The target is 3-oxoacyl-[acyl-carrier-protein] reductase, an enzyme of fatty acid synthesis. The site considered here is built mostly from helices and loops, and mixes aromatic, aliphatic, polar and charged side chains.

Target sequence: MSEADFEGRTVLVTGGSRGIGRACCLRLGKAGARVAVNYHSRADDALETARQVEALGAEAMTVQANVADETSVADMVARVNERLGSIDMLVNNAGIFEYVDHEHATLEHWKRTIEVNLTGLYIVTWAVKPQMIEKKFGRIVNMSSISALRPRPYGIAYAASKAGMIAFTQSTADALVSHNIRVNAVAPGLIETEIIDDVDQPTIDRLIDQTPMKRIGTPDEIADVVHYLLSEASRFMTGQTLVASGGRVMLP

The binder is a 122-residue nanobody (VHH), which starts as: EVQLVESGGGLVQPGGSLRLSCAASGFTLSSAVVGWFRQAPGQEREFVALIHGGTGVTDYEDSAKGRFTISRDNAKNTVYLQMNSLKPEDTGVYFCAAKVAIPDTDDVVDYWGQGTQVTVSS

Predicted complex (target, then binder):
């Protein structure tokens, strides 16, 4: 995998303003892609992501959209097509997580989580796949979570949405493969965030101890897996979920 | 560093009001449940109220219902406890506490503030 893997390609990254989404934008831009940085509410962070992509020598744009709003997504895709050309690669990374114990959970919270994380996945994919089908080329990576595989009691709606994404990946991969479209997923584990930066050392030590590799992963390390799944190095892979967790979660 | 900084405590007469603030840094309220606990001299900390930062769902201990209101301002990353009709029994140190989920993990971490004194003089 190298600096020119995506020369001449356009990628849309949903939720590209910070964290893993930003790292994906930077990684793919470094590899020659034109990068559309989607954001919902964090415009300044998205502009910073686009600036950093441009500093690497790649073309970038920011584009506001609510992934749960079909009209908003259609407008986003049209603007990306106008500015950067047809979308060759899609990273579905936009999502929300809210801590909710079962005693205080509401149907409204469930609906909001499913709508953004799962329905939004459908909306963006359905807006992008027609142009991929027409040109017989597409590469899609869906950002799941180890919560899909080892769910916890404080993220019931989140875990359900991320598990649904794995099945969505499998089914769309099978449905779209005849059009030269590959669809895969990544399930990240514990990844460096602003929350982790401020956690006290005893808590950090406990989190690290629960990870066989004995360290916290970085957004860049997840972006490397995303790069691999979008590249020709993975040309015989579709419908797969790669767990990148330092061993916190293992599949048989 | 995650920090919870309480303010707004003080001395008040019975029947009076106070508004406590808990300014959070190092995490976004929408990923957390934030609450207030109080500790009277010689007693254990007891639950007063909580709010889910993302959903806005609240819960109160029985004696606080109708008198206290917990709220949040996600733009300021701050949680408030409005205390009305204060009684001498409400005297104590009030602590802000948060349960913060680490996104895309199976872990939840608890944080506590330093506390702010509330004194209701009879």

Numbering runs sequentially along each chain, without an antibody scheme. Every substitution is in the binder, whose binding loops are CDR1, CDR2 and CDR3. All structures and outcomes come from computational prediction, and none is confirmed by experiment.

## Trial 1

Problem: What does L50I, in CDR2, do to the starting design?

Solution: Predicted binding is about the same. Neither version has a reliable placement on the target, so there are no contacts to compare. The start remains the running best.

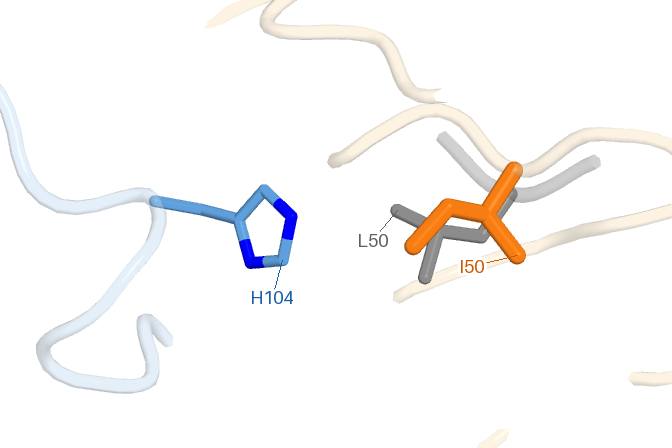
L50I is shown near target H104, with the old side chain gray, the new one orange and target residues blue. These views use one predicted model apiece and draw its polar contacts as dashes; only those that persist from model to model count as bonds in the text.

## Trial 2

Problem: How do F27L and S31T in CDR1 fare with G54E in CDR2?

Solution: They leave predicted binding essentially unchanged and are not kept. Despite a lost ring, an added methyl and a new acid, the binder's position stays uncertain.

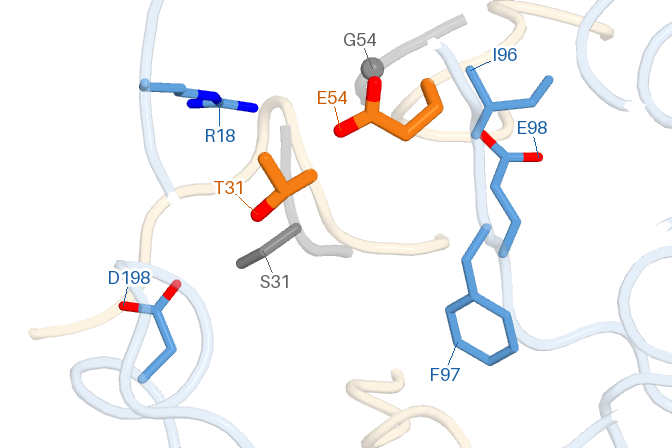
G54E and S31T are shown with target R18, F97, E98 and D198.

## Trial 3

Problem: What follows from G26S in CDR1, D59N in CDR2 and T105R in CDR3?

Solution: The variant is predicted to bind worse than the start and is dropped. It is more positively charged, but no dependable contacts explain the decline.

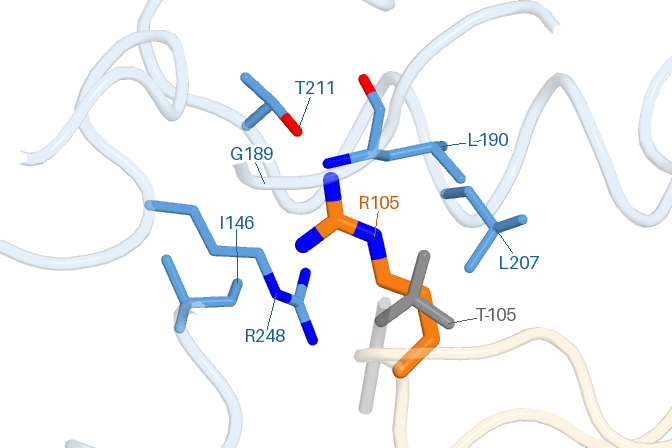
T105R is shown with target I146, L190, L207 and R248.

## Trial 4

Problem: What is the effect of D59S in CDR2 with K99F and D106N in CDR3?

Solution: This design is predicted to bind about as well as the start, which stays the running best. Removing these charges still yields no trustworthy pose.

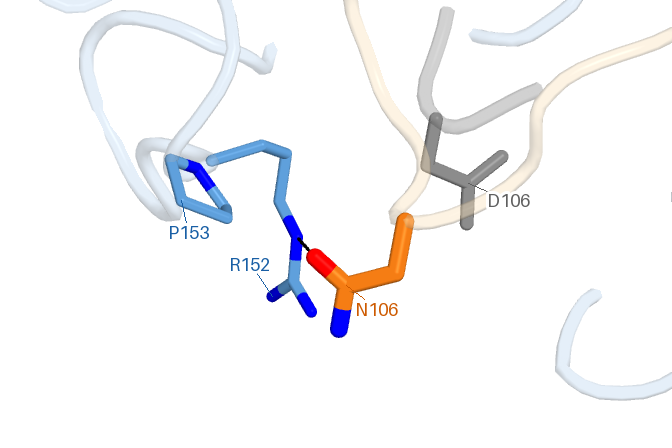
D106N is shown with target R152 and P153.

## Trial 5

Problem: How does the design respond to H52F in CDR2 and D107W in CDR3?

Solution: It is predicted to bind better and becomes the running best. A credible pose appears, with binder F52 against target E98, V100 and H109, and binder W107 on target I195, V199, T203 and L207. The new rings plausibly anchor the binder by covering nonpolar surface, though their contributions cannot be separated.

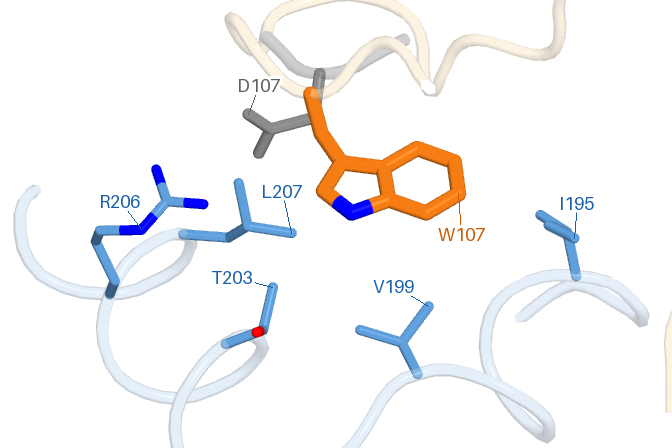
D107W is shown with target I195, V199, T203 and L207.

## Trial 6

Problem: What happens with G26S in CDR1 and K99Y in CDR3?

Solution: The pair is predicted to bind worse, so the running best stands. Beforehand, binder G26 grazes target E194, I195 and D198, and binder K99 rests against target Y99. Afterward the pose is uncertain. Lost glycine flexibility or the bulkier ring could be responsible.

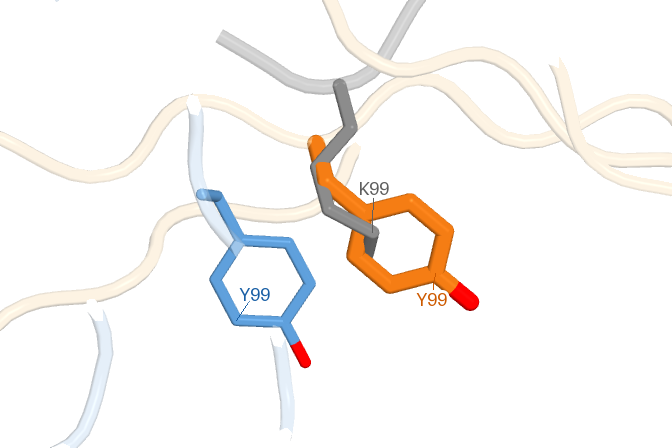
Binder K99Y is shown with target Y99.

## Trial 7

Problem: How do S30H in CDR1, F52N in CDR2 and A101M in CDR3 fare?

Solution: The result is predicted to bind far worse and is discarded. In the running best, binder S30 brushes target F97 and E98, binder F52 covers the patch around target V100, and binder A101 meets target Y99. The variant has no reliable placement. Losing the ring or crowding the small positions may each contribute.

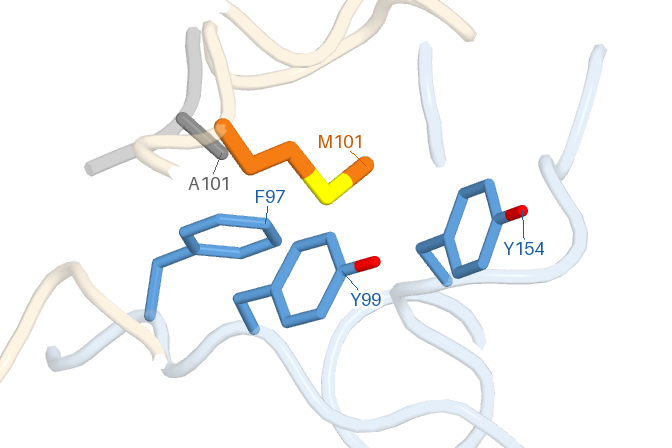
A101M is shown with target F97, Y99 and Y154.

## Trial 8

Problem: What comes of G54N in CDR2 with Y111H in CDR3?

Solution: Predicted binding is worse, and neither is kept. The backbone of binder G54 originally hydrogen-bonds to target E98, while binder Y111 only skims target I195. The new pose is too uncertain to reveal a cause.

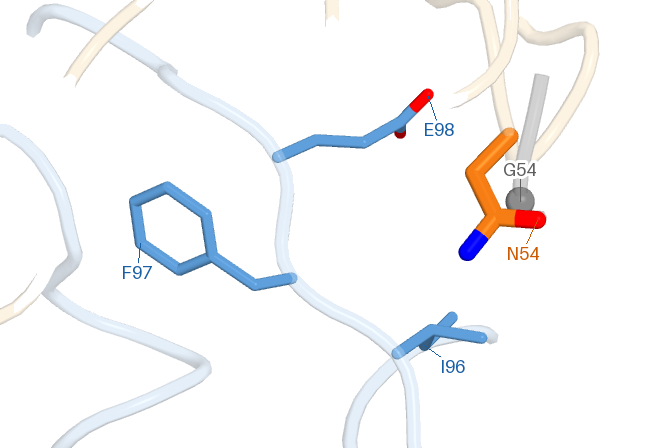
G54N is shown with target I96, F97 and E98.

## Trial 9

Problem: What do T28I in CDR1, G56D in CDR2 and P103N in CDR3 do?

Solution: The binder is predicted to bind worse, leaving the running best in place. Position 28 trades a hydrogen bond to target R18 for packing on target R42. Position 103 leaves target F97 to hydrogen-bond with the backbone of target I191, and position 56 has no lasting contact either way. The pose shifts, and new contacts, including one from binder I102 to target T193, apparently do not offset the losses.

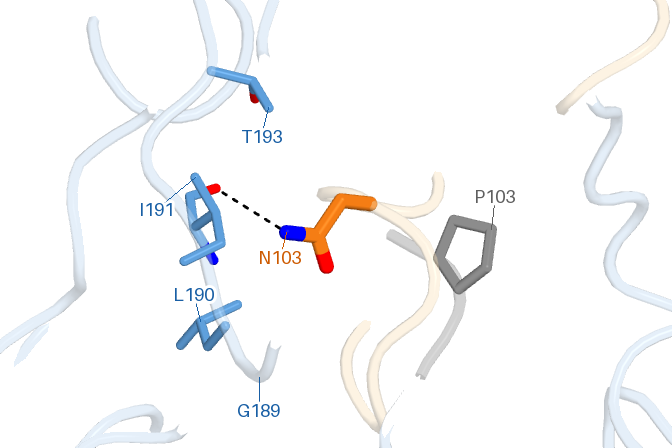
P103N is shown with target G189, L190, I191 and T193.

## Trial 10

Problem: What follows from S30G in CDR1, G54A in CDR2 and W107E in CDR3?

Solution: This combination is predicted to bind better and is carried forward. Position 30, previously just brushing the target, forms a backbone-to-backbone hydrogen bond with target Y99, perhaps because glycine allows a closer approach. Binder A54 packs against target E98, and its backbone hydrogen bond moves from that residue to target R112.

Binder E107 gives up much of tryptophan's packing, but keeps target L207 and forms a salt bridge with target R206. Glutamate may reach this arginine more easily than the original, shorter aspartate. Elsewhere, binder F27 and T55 gain packing while binder K99 loses it. No substitution can be credited alone.

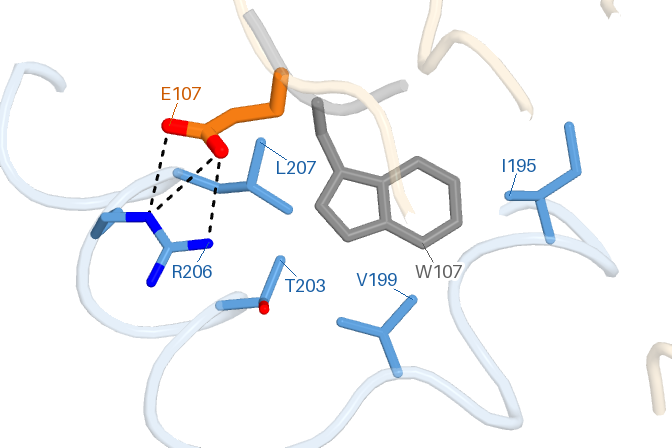
W107E is shown with target I195, V199, R206 and L207.

## Trial 11

Problem: How does G26W in CDR1 fare with P103V and D104T in CDR3?

Solution: Predicted binding is far worse, and the set is dropped. In the running best, binder G26 lightly touches target E194 and I195, and binder P103 lies on target F97. Binder D104 hydrogen-bonds to target S145 and S147 and packs against target I146. The variant has no dependable pose. Losing a carboxylate suited to those hydroxyls is one possible cause, and tryptophan's bulk is another.

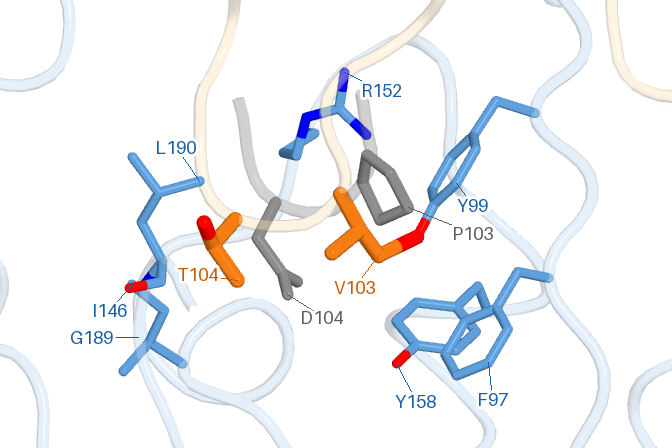
D104T and P103V are shown with target F97, I146, R152 and Y158.

## Trial 12

Problem: What is the effect of S31N in CDR1 and T105D in CDR3?

Solution: The variant is predicted to bind far worse and is not kept. Position 31 makes only glancing contacts before and after. Binder D105 gains a salt bridge with target R206 and keeps target L207, but leaves target L190. Binder D104 also loses its hydrogen bond to target S145, and binder T55 its packing on target V100. Placing a charge beside leucines may cost more than the salt bridge returns.

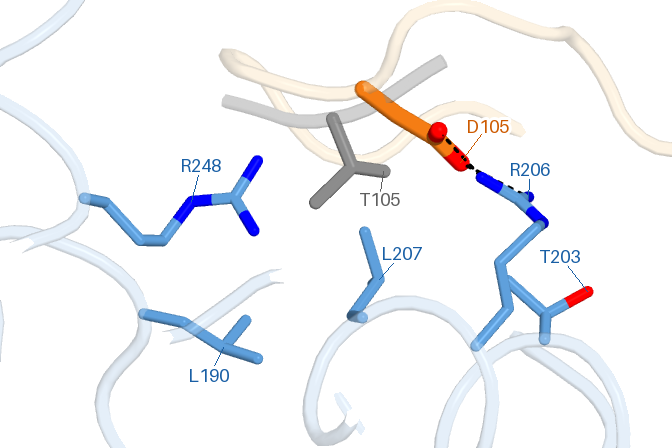
T105D is shown with target L190, R206, L207 and R248.

## Trial 13

Problem: What happens with S31Y in CDR1 and A54K in CDR2?

Solution: They are predicted to make binding worse, so the running best holds. Position 31 goes from grazing target Y99 to hydrogen-bonding with target R18 and packing on target E194. Binder K54 still contacts target E98, but loses the bond to target R112 and sits near target R18, where like charges may repel. The pose shifts, and binder G30 loses its backbone bond to target Y99.

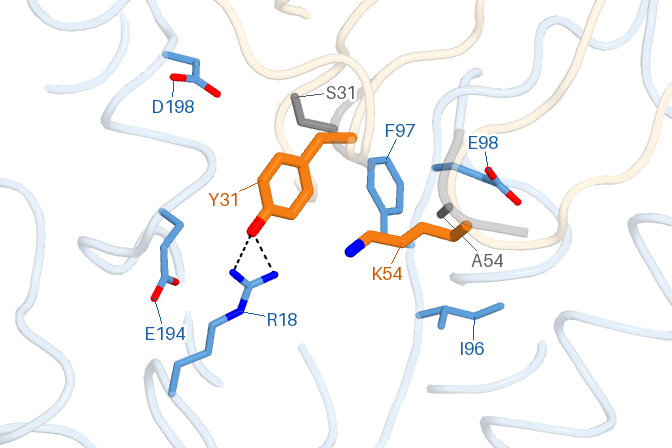
A54K and S31Y are shown with target R18, E98 and E194.

## Trial 14

Problem: What does V57S, in CDR2, do?

Solution: The design is predicted to bind better and becomes the running best. Valine only packs against target H104, whereas serine also hydrogen-bonds to its backbone. Binder D59 gains a hydrogen bond to the same histidine, and binder F52 reaches target D101. These gains seem to outweigh losses elsewhere, such as binder P103 leaving target F97.

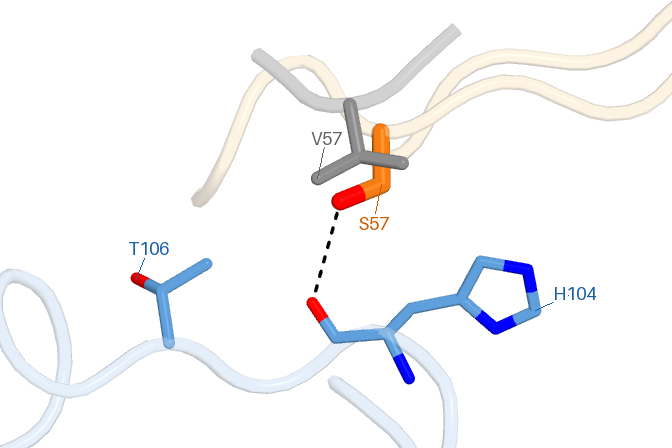
V57S is shown with target H104 and T106.

## Trial 15

Problem: How do S31I in CDR1, S57V in CDR2 and P103I in CDR3 fare?

Solution: The variant is predicted to bind far worse and is set aside. Position 57 leaves target H104 for target E108 and H109. Position 31 moves from skimming target F97 and Y99 to packing on target I195, and position 103 from target T193 and I195 to target F97 and Y158. The shifted pose lacks the backbone bond of binder G30. Since S57V reverses an isolated gain, it is the likeliest cause.

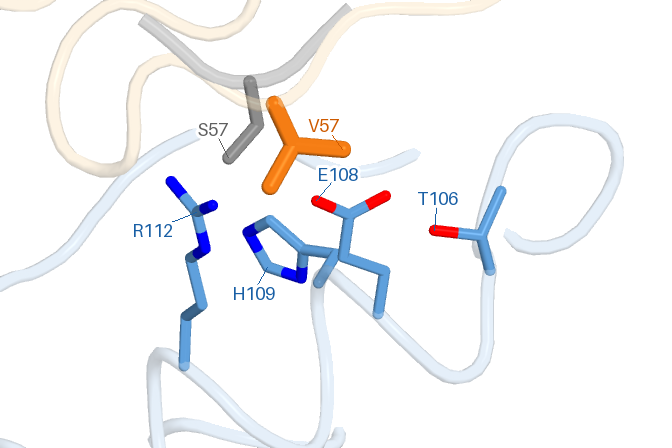
S57V is shown with target T106, E108, H109 and R112.

## Trial 16

Problem: How do S31I in CDR1, T58A in CDR2 and P103I in CDR3 fare?

Solution: This design is predicted to bind better, and all three are kept. Binder I31 turns a glancing contact with target F97 into packing, and binder I103 again lies on target F97 and Y158, rings that suit nonpolar side chains. Position 58 loses its faint contact with target H104. Binder D104 hydrogen-bonds to target S145 and S147, while binder S57 keeps its packing but loses its hydrogen bond.

The isoleucines are shared with trial 15, so the contrast comes from positions 57 and 58. Serine's small size may matter as well as its hydroxyl.

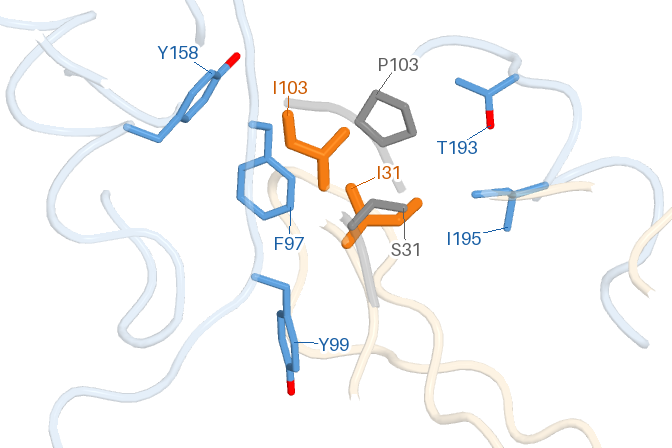
P103I and S31I are shown with target F97, Y99, Y158 and I195.

## What the predictions favor

The overall best is the trial 16 design, which differs from the start by S30G, S31I, H52F, G54A, V57S, T58A, P103I and D107E. It is predicted to bind far better than the start, with moderate confidence in the modelled interface.

Final sequence: EVQLVESGGGLVQPGGSLRLSCAASGFTLGIAVVGWFRQAPGQEREFVALIFGATGSADYEDSAKGRFTISRDNAKNTVYLQMNSLKPEDTGVYFCAAKVAIIDTDEVVDYWGQGTQVTVSS

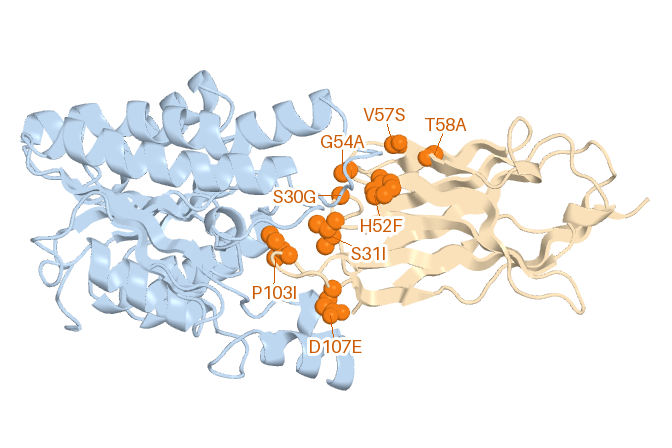
The whole complex is shown with the target pale blue, the binder pale orange and side chains that differ from the start as orange spheres.

The predictions favor nonpolar side chains on the target's rings: binder I31 and I103 on target F97, and binder V33, A101 and V108 on target Y99, whose backbone pairs with binder G30. Binder V100, I102, T105 and V109 cover the target's aliphatic surface from L190 to L207.

In CDR2, they favor aromatic F52, small A54 and S57, and hydrogen bonds from T55 and D59 to target H104. In CDR3, acids suit particular partners: binder D104 with target S145 and S147, binder D106 with target R152, and binder E107 with target R206.

The clearest thing to avoid is valine in place of serine at binder position 57. The predictions also disfavor designs carrying F52N, A54K, A101M, D104T or T105D, although each appears only alongside other substitutions. Overall, they favor close nonpolar packing and preserved hydrogen bonds over new contacts that displace them.